# Side chain by side chain: a minibinder for a DUF1905 protein

A tyrosine sits on a helix of a bacterial DUF1905 domain-containing protein, its aromatic ring flanked by arginines and a glutamate. Together with nearby helices, strands and loops, it forms the site for a helical minibinder of 65 residues.

Target sequence: MKKEALPFLKFKAKIELIGINPFVFLPGKTLQKLFLQAGKDKGKIPIRMKIDGHEFQQTIIKYSGHWRLYLNGPMRNAAGKDLGDMATFEIHFDPTPRNIEAPKAFISALNKEPRAKRVYEQCSASLQLEINRYLSRLKTAESLEKNIHRAINFLLGKERFIGRAQPLPGTNK

Starting binder: MSKAEELFEKMKKMPDDEGIEYFEKFLRENKGILSKEKLLDIVEQVKIFYASNGLDGVDDFYEII

Predicted complex (target, then binder):
């Protein structure tokens, strides 16, 4: 039996703070339905969402035993909401594949640095995705060029990058 | 203002690539000054901050502390 288009799951919640990060809890019934949509109840669950009618993409994660929907500055600003405010949420699982290709400028840089390219190809799929995602989200050509050089140096073992000391496990001993 | 509050105020105003680099510098400069427990708490908050901005891959800060 084919599933119908994924419906938005609607709920209201109060914006709370954990550390420096604003968030809302999901009601238990909403979370249960989201798990059914996603076909899983572990790991990261990507969603499409609305906050007071404003559309965003987000990922639901579990931390310290609780699933939380984190609300960044753009989300809160669009809704005109602060800590302690109630907002109306609509969410559903986002089945869109998370395939992020390396930016063309990064591919060109790798081709010019065969040693870095070999290391990149030996990296886990997870690390490759992290690098590609980070570079793809940079907003200016200047920032992209800077971070491509940093990524190349990281692959060559010369520099830390994206919070990592080295591209391959156990390469320095 | 505490060292952690200064960190968060400045980091939030930077482009993400600069903010991450600034945070790594903060960790290195404060290792052995702040307790490991406090540094771990700060790391968790910063990871969530970048994840909420759509940067899910910033995970290896633990290696610094």
């Amino acid at each position: 039996m084919k599933k119908e288009a994924l419906p938005f799951l609607k709920f209201k919640a109060k914006i709370e703070l954990i550390g420096i990060n604003p968030f809302v809890f999901l009601p238990g019934k909403t979370l249960q339905k989201l798990f059914l949509q996603a076909g899983k109840d572990k790991g990261k669950i990507p969603i499409r969402m609305k906050i007071d009618g404003h559309e965003f993409q987000q990922t639901i994660i579990k931390y310290s035993g609780h699933w939380r929907l984190y609300l960044n500055g753009p989300m809160r600003n669009a809704a005109g909401k602060d800590l302690g405010d109630m907002a109306t949420f609509e969410i559903h699982f986002d089945p869109t594949p998370r395939n992020i290709e390396a930016p063309k400028a990064f591919i060109s840089a790798l081709n010019k640095e065969p040693r870095a390219k070999r290391v990149y190809e030996q990296c886990s799929a997870s690390l490759q995705l992290e690098i590609n995602r980070y570079l793809s989200r940079l907003k200016t050509a200047e920032s992209l060029e800077k971070n491509i050089h940093r990524a190349i140096n990281f692959l060559l073992g010369k520099e830390r990058f994206i919070g990592r000391a080295q591209p391959l496990p156990g390469t320095n001993k | 203002m505490s060292k952690a509050e200064e960190l968060f105020e400045k980091m939030k105003k930077m482009p993400d690539d600069e903010g991450i680099e600034y945070f790594e510098k903060f960790l290195r400069e404060n290792k052995g000054i702040l307790s490991k427990e406090k540094l771990l708490d700060i790391v968790e908050q910063v990871k969530i901050f970048y994840a909420s901005n759509g940067l899910d891959g910033v995970d290896d800060f633990y290696e610094i502390i």

Every structure here is modeled, and every verdict on binding is a prediction from the modeled interface, not a measurement. Each mutant makes one change to the parent sequence, meaning the best binder so far.

## Asp56→Gln

Does the loop between binder helices 3 and 4 need its negative charge?

Result: Computed binding stays about level. The aspartate only grazes target Lys44, while the neutral glutamine makes a backbone hydrogen bond to target Glu130. Binder Lys12 and Asp16 also pick up packing contacts, but none of this adds up to an advantage, and Asp56 stays.

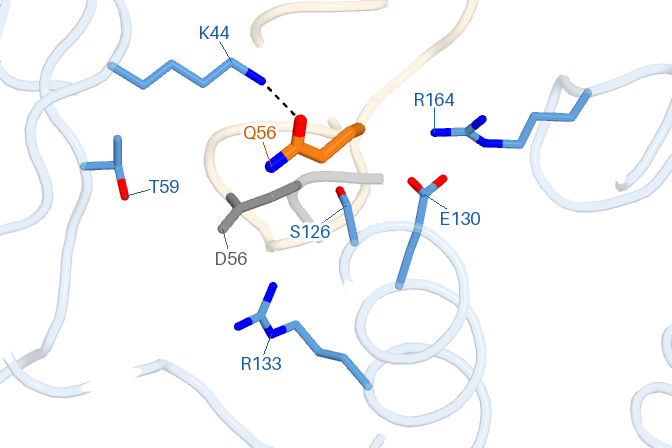
Asp56→Gln, with the old side chain in gray, the new one in orange, and target residues including Lys44, Glu130 and Arg133 in blue. In every panel, a dashed line is a polar contact in that particular model; some don't hold up in repeat predictions, and the text doesn't count them.

## Phe49→Tyr

What does an added hydroxyl do for this ring on binder helix 3?

Result: Predicted affinity is higher. Tyrosine keeps the backbone hydrogen bond to target Asn21, though not the packing against Ile20. The benefit may arise elsewhere, as binder Glu18, Glu24 and Ser52 gain contacts with target Lys146, Arg160 and Gln58, respectively. Tyr49 joins the parent sequence.

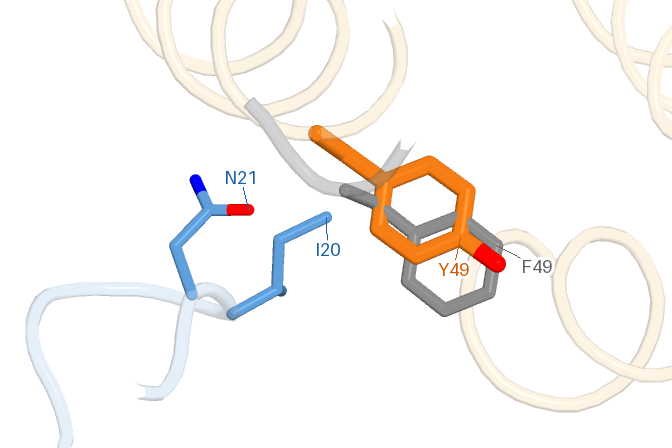
Phe49→Tyr beside target Ile20 and Asn21.

## Lys12→Trp

How does a bulky aromatic fare on binder helix 1?

Result: Computed binding goes down. Lysine lies against target Ile20, whereas tryptophan settles on Gly73, Arg76 and Asn77. Binder Ile48 and Tyr49 lose their contacts with target Asn21, suggesting that accommodating the ring disturbs helix 3. Lys12 is retained.

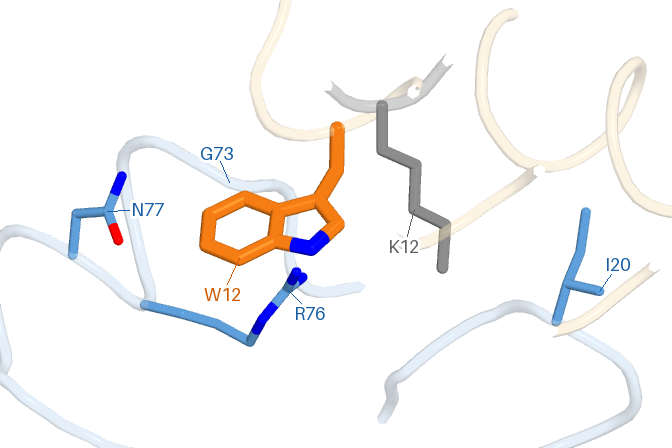
Lys12→Trp with target Ile20, Gly73, Arg76 and Asn77.

## Ile48→Tyr

What happens when a branched side chain on binder helix 3 becomes a ring?

Result: The mutation is predicted to be damaging. Isoleucine nestles against Asn21, Tyr63 and Tyr70 on the target's strands. With tyrosine, the binder cannot be placed reliably, so crowding by the larger ring is only a plausible explanation. Ile48 stays.

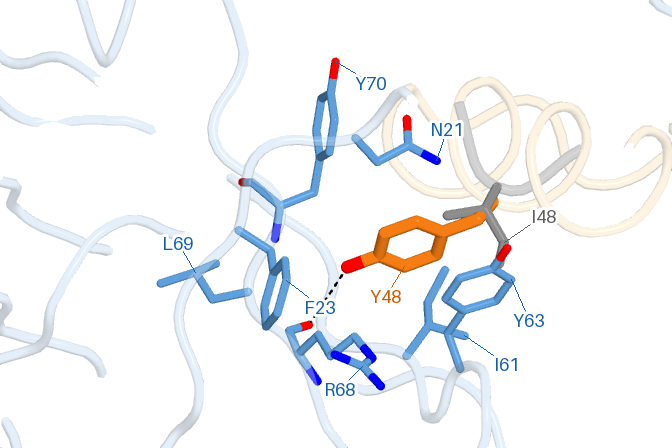
Ile48→Tyr among target residues including Asn21, Tyr63 and Tyr70.

## Asp60→Tyr

Does binder helix 4 prefer an aromatic to an acid here?

Result: Predicted affinity is lower, and the mutation is dropped. Aspartate rests against target Arg164 and Ala165 and hydrogen-bonds to the latter's backbone. The mutant yields no dependable model of the complex, perhaps because a ring needs more room than this target loop allows.

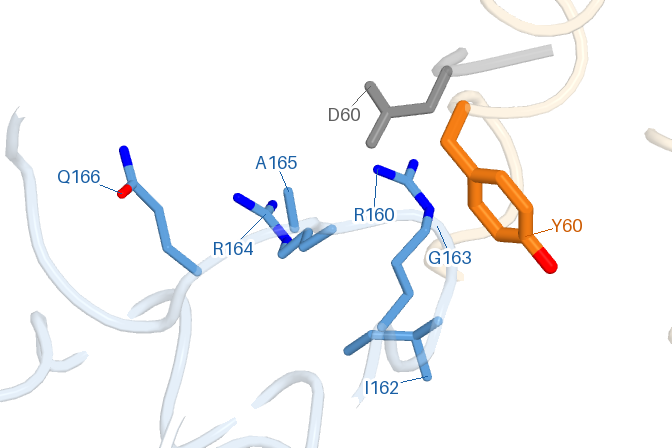
Asp60→Tyr by the target loop containing Gly163, Arg164 and Ala165.

## Asp60→Gly

And if the same position has no side chain at all?

Result: Computed binding goes up. Glycine gives up the hydrogen bond and only skims the target loop, and the binder shifts. Its Asp16 gains a salt bridge to target Lys139, while its Asp17 leaves target Tyr134 and Arg150 for Leu138 and Ser143. Taken with the tyrosine mutant, this suggests that less bulk permits a better overall fit. Gly60 is carried forward.

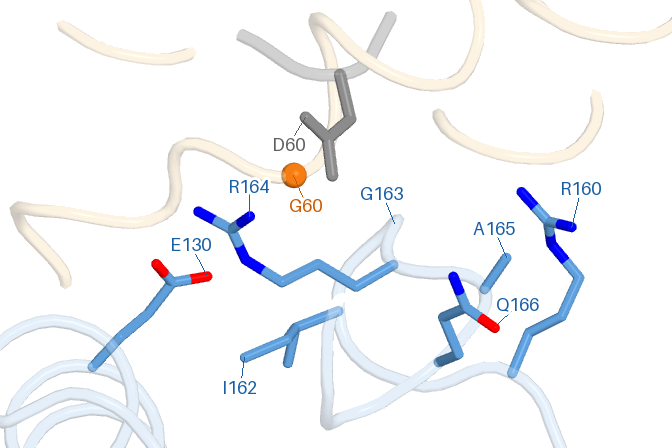
Asp60→Gly with target residues including Glu130, Ile162, Arg164 and Ala165.

## Val58→Met

Does a longer, flexible hydrophobic side chain matter in the binder loop before helix 4?

Result: The change is predicted to be tolerated, with no net gain. Valine scarcely reaches target Glu130, Tyr134 and Ile162, while methionine packs against Ile162. Gains elsewhere seem to be offset by losses, including the salt bridges from binder Asp16 and Asp17. The parent sequence is unchanged.

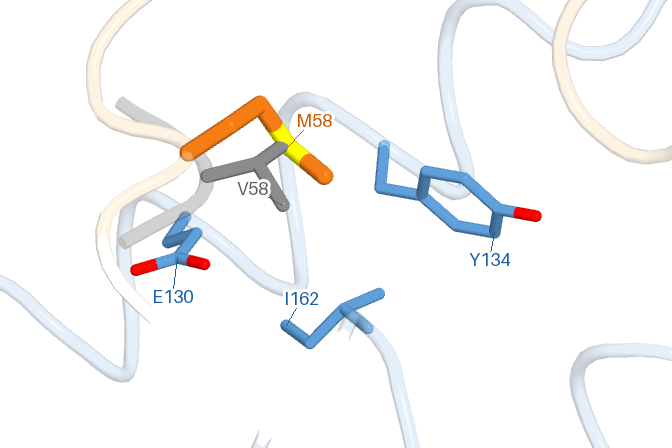
Val58→Met near target Glu130, Tyr134 and Ile162.

## Ile64→Glu

What does an acid do at the end of binder helix 4?

Result: It lowers predicted affinity. Isoleucine covers target Gly163, and glutamate trades that for a salt bridge with Arg160. A glycine leaves the backbone open to close packing, which is probably worth more here than an ion pair competing with water. Ile64 remains.

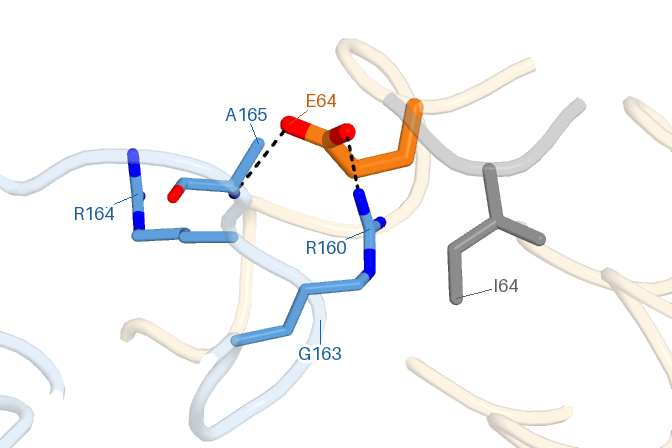
Ile64→Glu with target Arg160, Gly163, Arg164 and Ala165.

## Asp16→Ser

Can a small, neutral side chain stand in at the start of binder helix 2?

Result: Computed binding falls. Aspartate forms a salt bridge with target Lys139, but serine finds no lasting partner. The missing charge is a likely cause, although binder Glu24 and Glu63 also lose contacts. The parent sequence keeps Asp16.

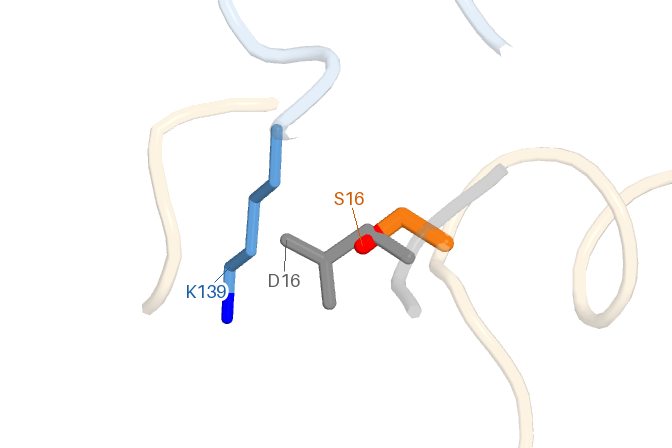
Asp16→Ser and target Lys139.

## Glu63→Trp

How does tryptophan compare with glutamate late in binder helix 4?

Result: This mutant has lower predicted affinity. Both side chains lie along target Arg164, but only glutamate adds a salt bridge to it and a hydrogen bond to the Ala165 backbone. Packing alone apparently cannot replace the carboxylate, so Glu63 stays.

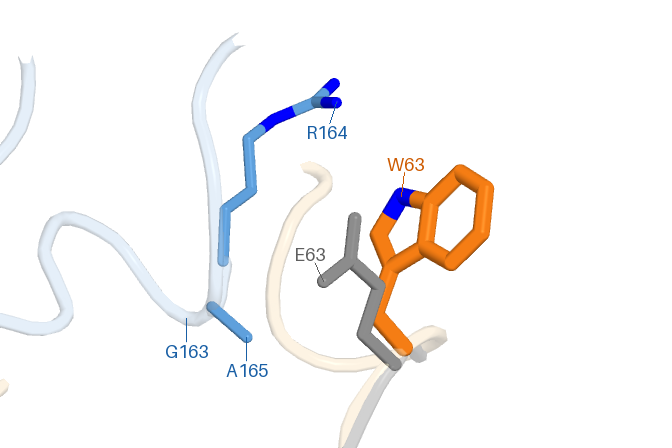
Glu63→Trp beside target Gly163, Arg164 and Ala165.

## Phe61→Thr

What follows when a ring on binder helix 4 becomes small and polar?

Result: The swap is predicted to be damaging. Either residue only brushes target Ile162 and Gly163, so direct contacts explain little. Binder Glu24 and Ile64 lose packing against that loop, hinting that the ring helps position other side chains. Phe61 is kept.

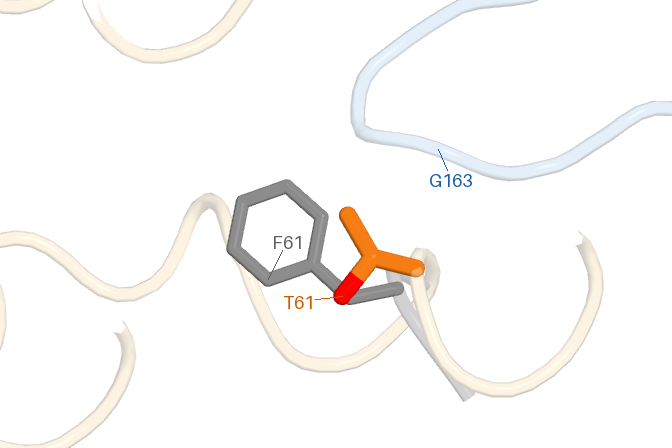
Phe61→Thr next to target Gly163.

## Asp17→Lys

What is the effect of reversing a charge early in binder helix 2?

Result: Computed binding goes down sharply. Aspartate touches target Leu138, hydrogen-bonds to Ser143 and Asn147, and forms a salt bridge with Lys146. The mutant has no trustworthy modeled position, but lysine cannot accept those hydrogen bonds and would presumably repel target Lys146. Asp17 stays.

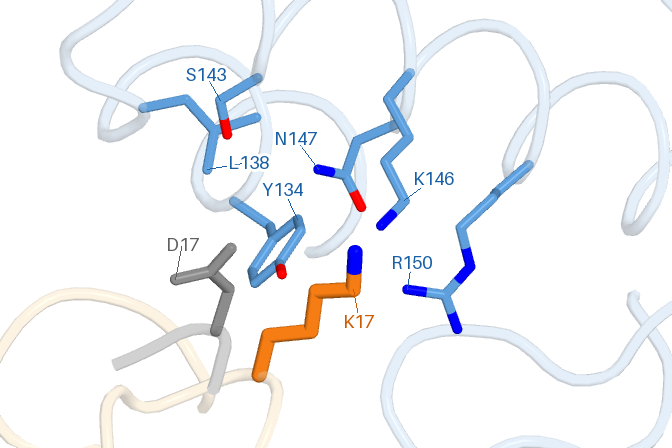
Asp17→Lys among target residues including Leu138, Ser143, Lys146 and Asn147.

## Asp59→Gly

How does glycine do at the start of binder helix 4?

Result: Predicted affinity drops. Aspartate sits near the like charge of target Glu130, and glycine replaces that pairing with a backbone hydrogen bond. However, binder Glu24 and Ile64 lose packing around target Ile162 and Gly163, which may outweigh the local relief. Asp59 is retained.

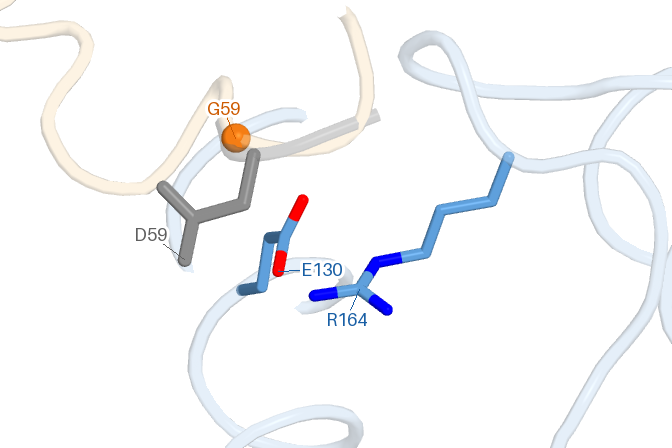
Asp59→Gly with target Glu130 and Arg164.

## Val58→Leu

Back in the binder loop, does one extra carbon make a difference?

Result: The mutation is predicted to be advantageous. Like valine, leucine makes only glancing contact with target Glu130 and Tyr134, so local contacts do not explain the gain. Elsewhere, binder Phe8 and Asn53 gain contacts with target Gly19 and Arg137, respectively, and binder Asp56 switches its salt bridge from target Arg133 to Lys44. Leu58 enters the parent sequence.

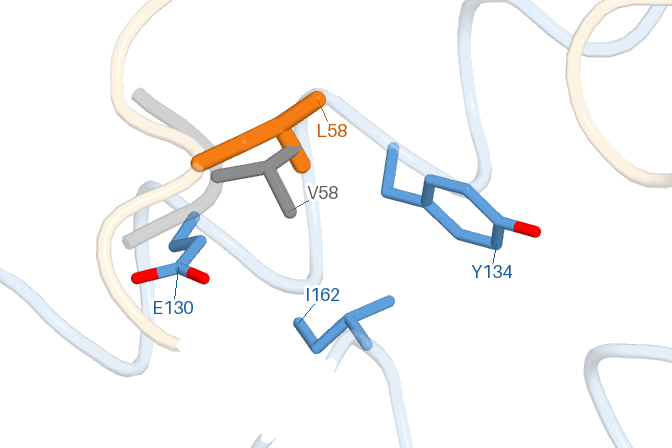
Val58→Leu near target Glu130, Tyr134 and Ile162.

## Glu44→Ser

Does this spot on binder helix 3 call for a long, charged side chain?

Result: Predicted affinity is about the same. Serine rests against target Tyr63 as glutamate does, suggesting that this contact needs no charge. Binder Asp16 loses its salt bridge to target Lys139, here without evident cost. Glu44 stays.

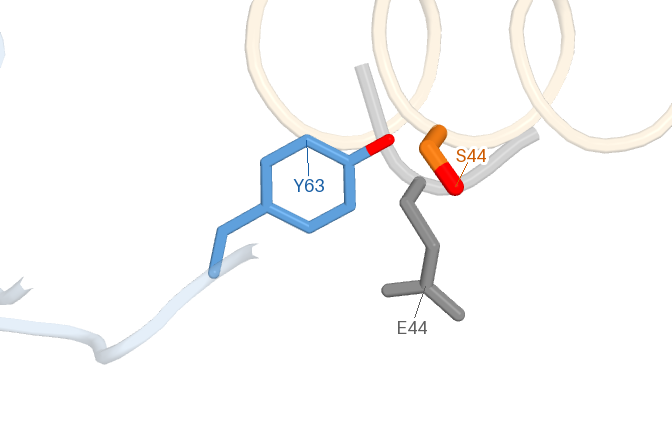
Glu44→Ser beside target Tyr63.

## Leu58→Arg

What if the binder loop carries a positive charge?

Result: Computed binding goes down. Arginine turns leucine's faint contact with target Glu130 into a salt bridge, yet binder Phe8 and Lys12 lose their packing against target Gly19 and Ile20. Since valine, methionine and leucine all fare better, the position seems to prefer a nonpolar side chain. Leu58 remains.

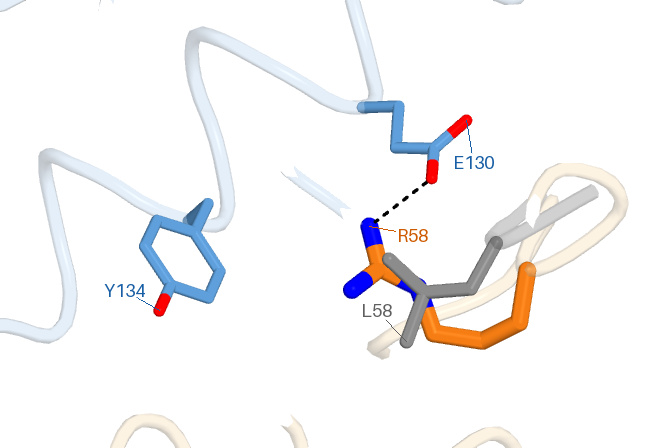
Leu58→Arg with target Glu130 and Tyr134.

## Ala51→Glu

How does binder helix 3 respond to an acid in place of alanine?

Result: Predicted affinity rises. Alanine has no consistent target partner, whereas the longer glutamate reaches target Lys44 in a salt bridge, the likely source of the gain. Binder Asp56 also pairs with target Arg133 again, although some packing is lost elsewhere. Glu51 is carried forward.

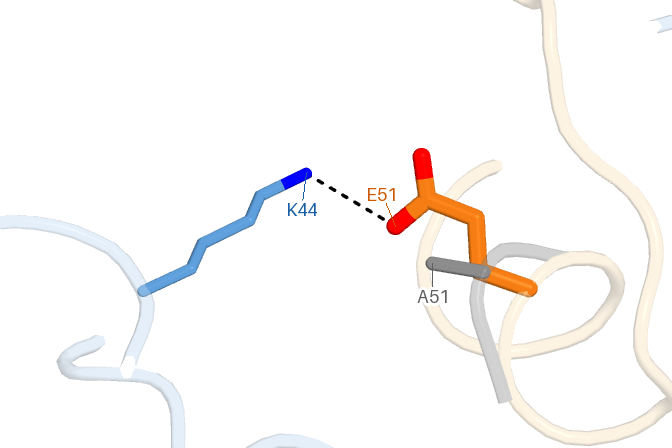
Ala51→Glu and target Lys44.

## Asp56→Gly

In this parent sequence, what comes of removing the binder loop's acidic side chain?

Result: The loss is predicted to be tolerated, with binding little changed. Aspartate packs and forms a salt bridge with target Arg133, while glycine hardly meets Arg133 or Tyr134. As with glutamine earlier, the charge appears dispensable. With no gain, Asp56 is kept.

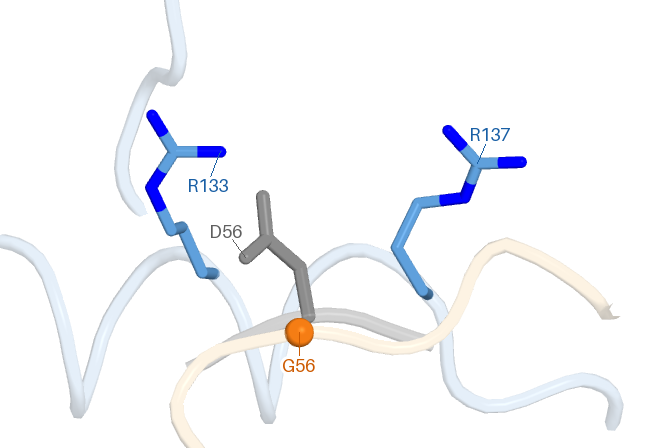
Asp56→Gly near target Arg133 and Arg137.

## Phe49→Tyr, Ala51→Glu, Val58→Leu and Asp60→Gly together

The best design in the series carries these four mutations. Its computed binding is far stronger than that of the starting binder, and its interface is modeled with confidence.

Final binder: MSKAEELFEKMKKMPDDEGIEYFEKFLRENKGILSKEKLLDIVEQVKIYYESNGLDGLDGFYEII

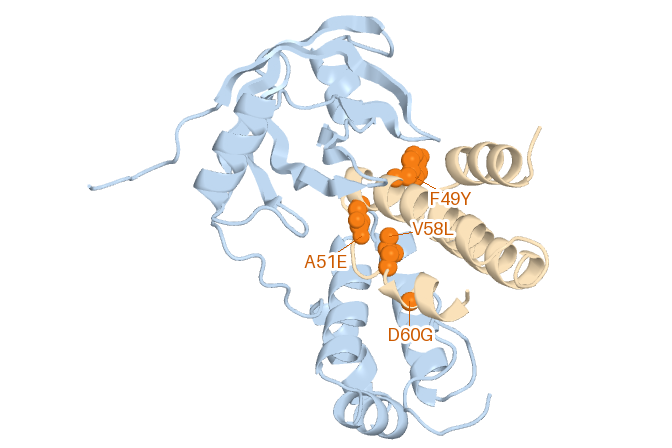
The whole final complex, with the target in pale blue, the binder in pale orange, and the side chains that differ from the start as orange spheres.

## What this target wants from a binder

The predictions favor acids placed to meet the target's lysines and arginines. Binder Asp17 is the clearest case, engaging target Ser143, Lys146 and Asn147. Binder Asp16, Glu51 and Glu63 pair with target Lys139, Lys44 and Arg164, respectively. Binder Glu21 and Glu24 also form salt bridges with target Arg150 in the final model, though no mutant tests them.

They also favor well-fitted nonpolar packing: binder Ile48 against target Asn21 and Tyr70, and binder Phe61 and Ile64 against target Ile162 and Gly163. Tyrosine is preferred at binder position 49 and leucine at 58, which in the final model lie against target Ile20 and Tyr134. Glycine does best of the residues tried at binder position 60, while positions 44 and 56 look permissive.

Above all, the predictions argue against a positive charge at binder position 17. They also disfavor large rings at 12, 48, 60 and 63, and trimming the side chains at 16, 59 and 61. A new salt bridge is no guarantee either: computed binding goes up when one comes from the otherwise idle position 51, but down when it costs the binder a hydrophobic side chain at 58 or 64.